Q: Which surface of the target, an acylphosphatase from Alphaproteobacteria, does this antibody Fv cover?

The target sequence: MKSVHVIISGRVQGVWFRAWTQKKAMALGLTGWVKNRPDGKVEALFSGPTDQVETMLKNCQKGPPLARVDSIEQSPADAPESSEFSLLRPD

The starting Fv: VH: QVELVQSGAEVKKPGESLKISCKGSGYTFTDYFIGWVRQAPGKGLEWMGEIFPETGFIEYSPSFQGQVTISADKSISTAYLQWSSLKASDTAMYYCARLSFETGGYDYWGQGTLVTVSS VL: DIALTQPASVSGSPGQSITISCTGTSSDGGTIGVVSWYQQHPGKAPKLMIYEASKRPSGVSNRFSGSKSGNTASLTISGLQAEDEADYYCSSTEDNSDYTVFGGGTKLTVL

A: It covers the target loop carrying G14 and W16, the adjoining helix from R18 to M26, and nearby P65, L66, L87 and R89. Both antibody chains close around W16. All structures and mutation effects here are inferred by computation, and none is measured. Numbering is sequential along each chain and follows no antibody scheme.

Q: What does heavy-chain G104R do in CDR-H3?

A: Predicted binding is reduced, so the starting design remains the baseline, the best design so far. The glycine only grazes target W16 and L66, whereas arginine rests against both. The added contact may not repay the cost of fitting a side chain there.

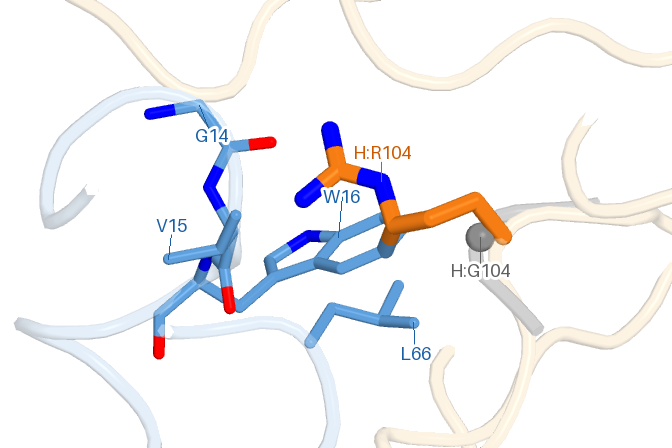
Heavy-chain G104R near target W16 and L66, with the old residue gray, the new one orange and the target's residues blue. In every panel, a dashed line is a polar contact in that particular model; the text counts only contacts that most of the models share.

Q: And light-chain D98W, in CDR-L3?

A: This variant is predicted to bind far worse. The aspartate hydrogen-bonds to the target's G14 backbone, lies against W16 and forms a salt bridge with R18. The tryptophan cannot be placed reliably, so its contacts are unknown, but it has no charge to pair with R18.

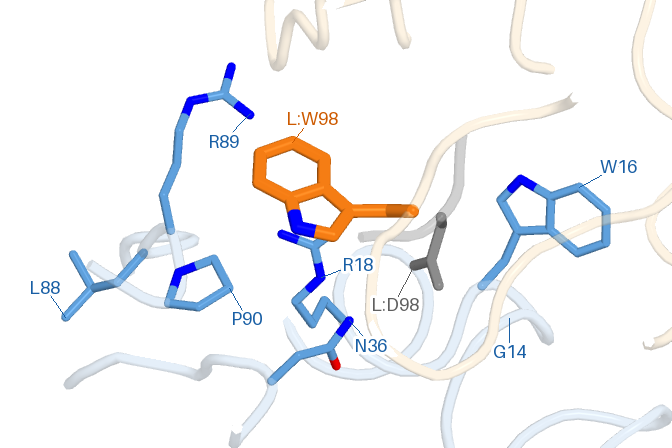
Light-chain D98W overlaid on the baseline's pose, near target G14, W16 and R18.

Q: What about histidine there, light-chain D98H?

A: Predicted affinity is lower than the baseline's. Histidine hydrogen-bonds to target R18, but gives up the salt bridge and the contacts with G14 and W16. Both replacements suggest that this site suits a small, acidic side chain.

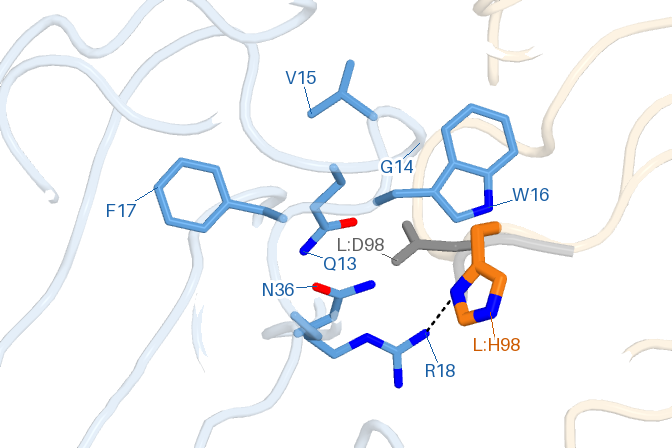
Light-chain D98H beside target G14, W16 and R18.

Q: How does light-chain G33I fare in CDR-L1?

A: Predicted binding is improved, and this variant becomes the baseline. Glycine makes no consistent contact, while isoleucine reaches R11 on a target strand. It probably extends the interface by covering the hydrocarbon part of that arginine.

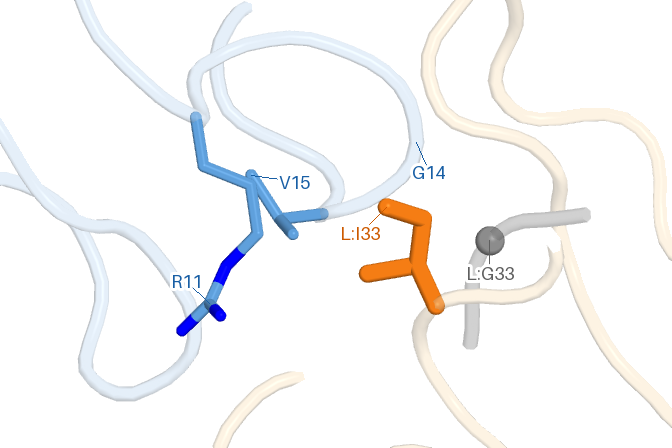
Light-chain G33I with target R11, G14 and V15.

Q: What happens with light-chain T93D, in CDR-L3?

A: Predicted affinity is much lower. Threonine hydrogen-bonds to the target's G14 backbone and nestles against G14 and W16. Aspartate keeps only the W16 contact, and light-chain I33 loses touch with target R11. A likely cause is that a charge now sits in a snug spot where a hydroxyl had a partner.

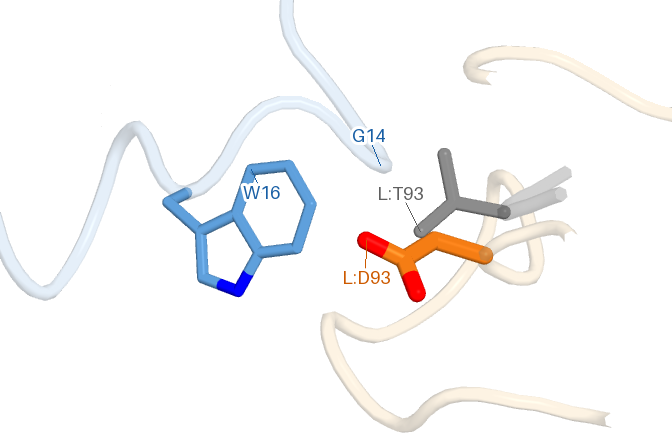
Light-chain T93D next to target G14 and W16.

Q: What about heavy-chain F57I, in CDR-H2?

A: It is predicted to bind worse. In the baseline, the phenylalanine spans target R18, A19 and L87, while isoleucine reaches only L87. The broad ring seems better shaped to bridge helix and strand.

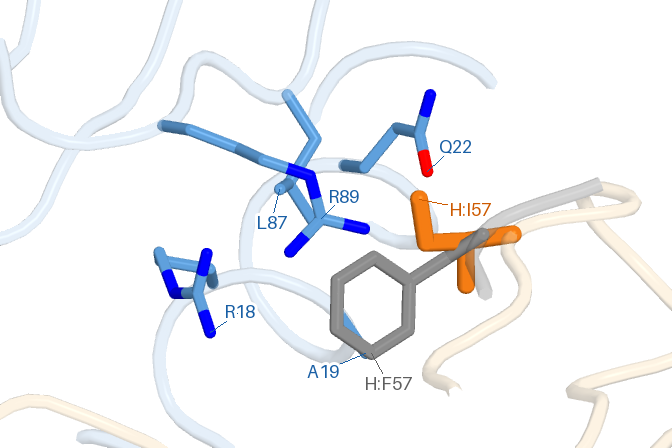
Heavy-chain F57I among target R18, A19 and L87.

Q: How does heavy-chain E59G compare, in the same loop?

A: Predicted binding is essentially unchanged, and the baseline keeps its glutamate. Glycine gives up salt bridges to target R18 and R89, and other contacts go too, including the hydrogen bond from heavy-chain E50 to target W16. Meanwhile light-chain D95, N96 and S97 gain contacts with target G14, P90 and R18, respectively, which may compensate.

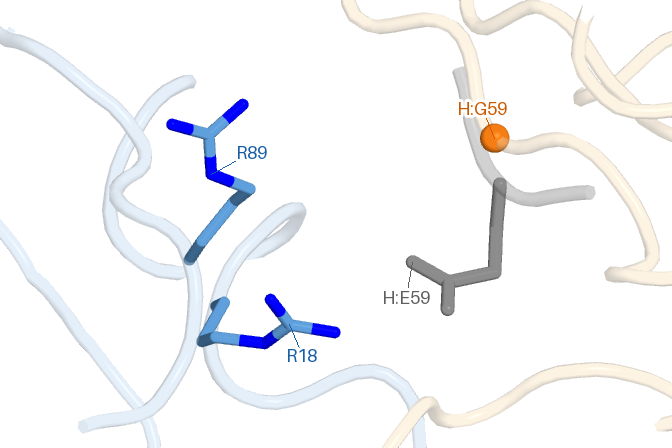
Heavy-chain E59G facing target R18 and R89.

Q: And heavy-chain F33I, in CDR-H1?

A: Predicted affinity is about the same, so the mutation is not kept. Phenylalanine touches target W16 and A19, and isoleucine retains only W16. A hydrophobic contact with the tryptophan may be enough here.

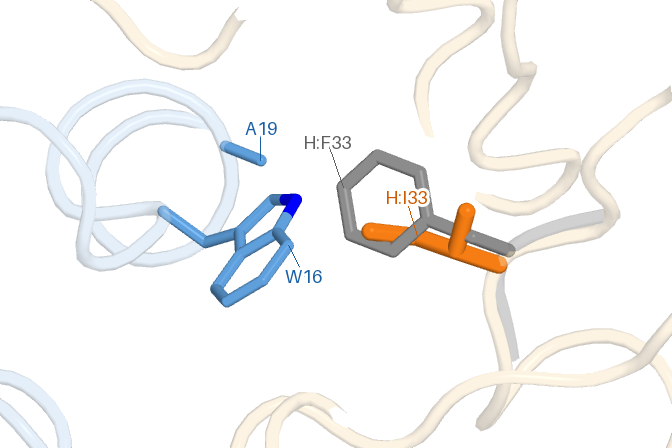
Heavy-chain F33I alongside target W16 and A19.

Q: What does heavy-chain G104V do?

A: It lowers predicted affinity. Valine presses against target W16 and L66, which glycine hardly reaches. Since both a hydrophobic and a charged replacement lose ground, the loop probably needs glycine's small size or backbone freedom.

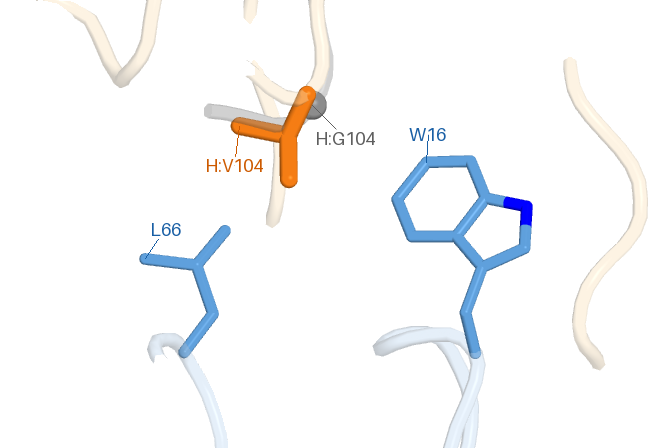
Heavy-chain G104V near target W16 and L66.

Q: What comes of light-chain E94T, in CDR-L3?

A: The variant is predicted to bind better and is the new baseline, carrying light-chain G33I+E94T. Either residue only skims target Q13 and G14, so direct contacts do not explain the gain. Elsewhere, light-chain D98 settles against target R18, while heavy-chain D31 loses its salt bridge to target K23. The effect may be indirect.

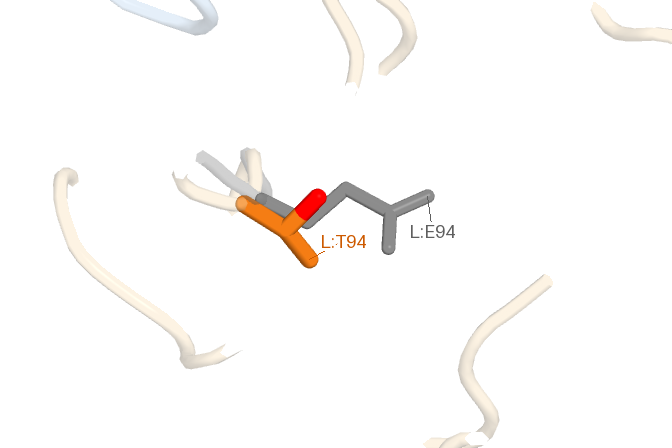
Light-chain E94T, with no target residue near enough to be drawn.

Q: How does heavy-chain F57I behave on this baseline?

A: Predicted binding is again reduced. Isoleucine holds target R18 and L87 this time, but lacks the ring's contact with A19. Among other shifts, heavy-chain D31 regains its salt bridge and light-chain D98 fits less closely against target R18. The same result on two backgrounds supports a preference for the ring.

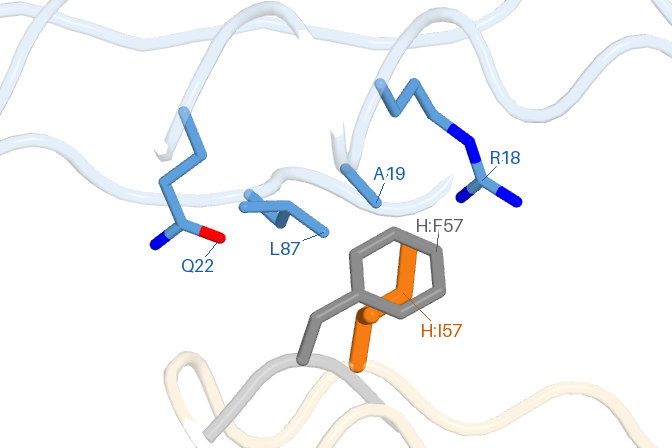
Heavy-chain F57I with target R18, A19, Q22 and L87.

Q: And light-chain N96H, in CDR-L3?

A: Predicted binding holds about level, and the baseline stands. Asparagine brushes target Q13, and histidine brushes Q13 and P38. The position seems too peripheral for this exchange to matter.

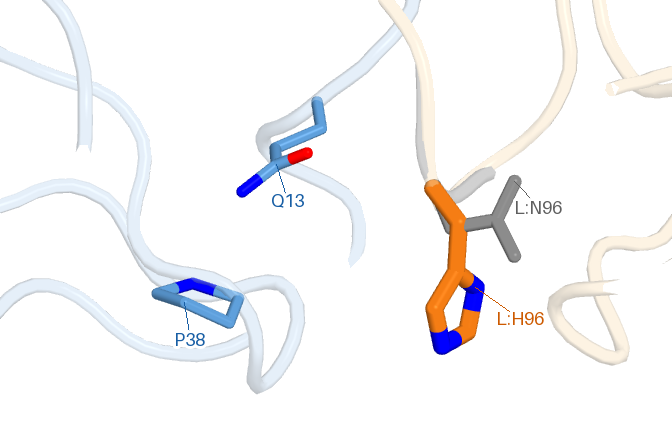
Light-chain N96H beside target Q13 and P38.

Q: What is the effect of heavy-chain F52N, in CDR-H2?

A: Predicted binding is sharply reduced. Phenylalanine lies against K23 on the target helix, whereas asparagine makes only a glancing contact with Q22. Heavy-chain F57 also comes away from target R18. The ring plausibly covers the lysine's hydrocarbon stem and steadies the loop, which a small polar residue would do poorly.

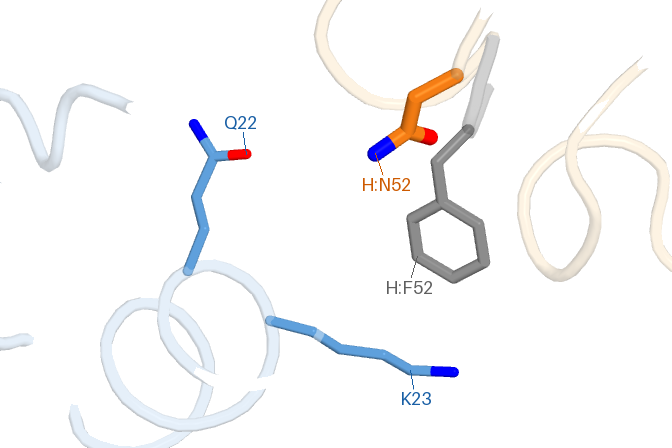
Heavy-chain F52N next to target Q22 and K23.

Q: What about heavy-chain E59W?

A: Predicted affinity is far lower. The glutamate's salt bridge with target R18 gives way to a tryptophan contact with A19. Heavy-chain F57 loses target R18 and A19, and heavy-chain T55 loses target K23. Because glycine is tolerated here on an earlier baseline, bulk that displaces neighbors is a likelier cause than the lost charge alone.

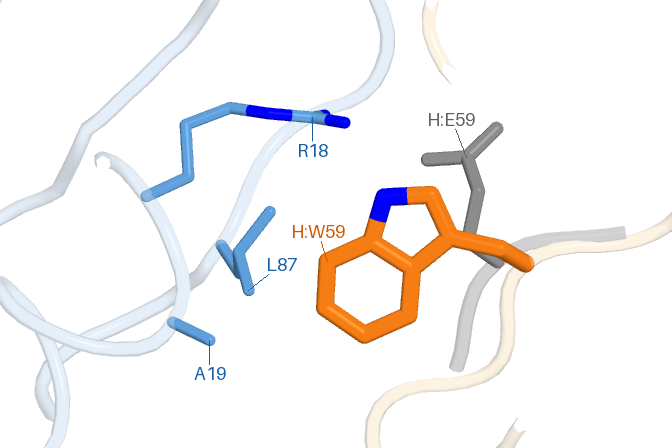
Heavy-chain E59W among target R18, A19 and L87.

Q: How does heavy-chain L99S fare in CDR-H3?

A: Predicted affinity is higher, and the mutation joins the baseline. Leucine leans on target W16, while serine has no lasting contact with the target. Heavy-chain F101, however, now also reaches target P65. The smaller residue may let the loop settle more favorably, though its own contacts do not explain the gain.

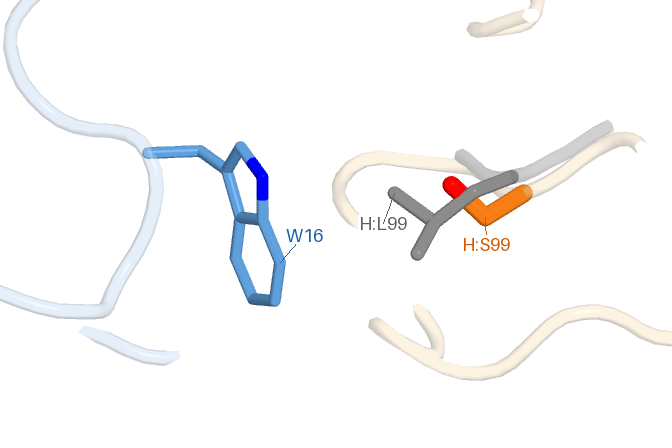
Heavy-chain L99S near target W16.

Q: Which design comes out best overall?

A: The one combining light-chain G33I+E94T with heavy-chain L99S. It is predicted to bind far better than the start, and its interface is modelled with confidence.

Its sequence: VH: QVELVQSGAEVKKPGESLKISCKGSGYTFTDYFIGWVRQAPGKGLEWMGEIFPETGFIEYSPSFQGQVTISADKSISTAYLQWSSLKASDTAMYYCARSSFETGGYDYWGQGTLVTVSS VL: DIALTQPASVSGSPGQSITISCTGTSSDGGTIIVVSWYQQHPGKAPKLMIYEASKRPSGVSNRFSGSKSGNTASLTISGLQAEDEADYYCSSTTDNSDYTVFGGGTKLTVL

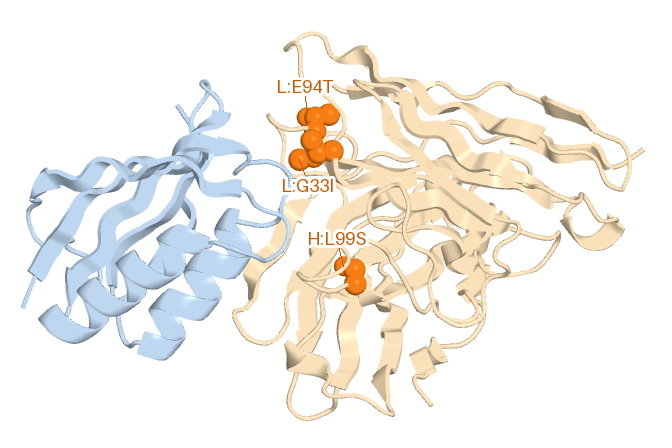
The final complex, with the target pale blue, the binder pale orange and the side chains that differ from the start as orange spheres.

Q: What does this target want from a binder?

A: The predictions favor a largely hydrophobic surround for target W16, supplied by heavy-chain F33 and F101 and light-chain V34, with a hydrogen bond from heavy-chain E50. Of these, only F33 is varied, and isoleucine serves about as well. Along the target helix, they favor aromatic rings at heavy-chain 52 and 57. Near target G14 and R18, they favor small polar partners, namely threonine at light-chain 93 and aspartate at light-chain 98.

Predicted binding also benefits from isoleucine at light-chain 33, which reaches target R11, and from threonine at light-chain 94 and serine at heavy-chain 99, which make little or no direct contact. The things to avoid are a negative charge at light-chain 93, rings at light-chain 98, great bulk at heavy-chain 59 and replacing the glycine at heavy-chain 104, where more contact comes with lower predicted affinity.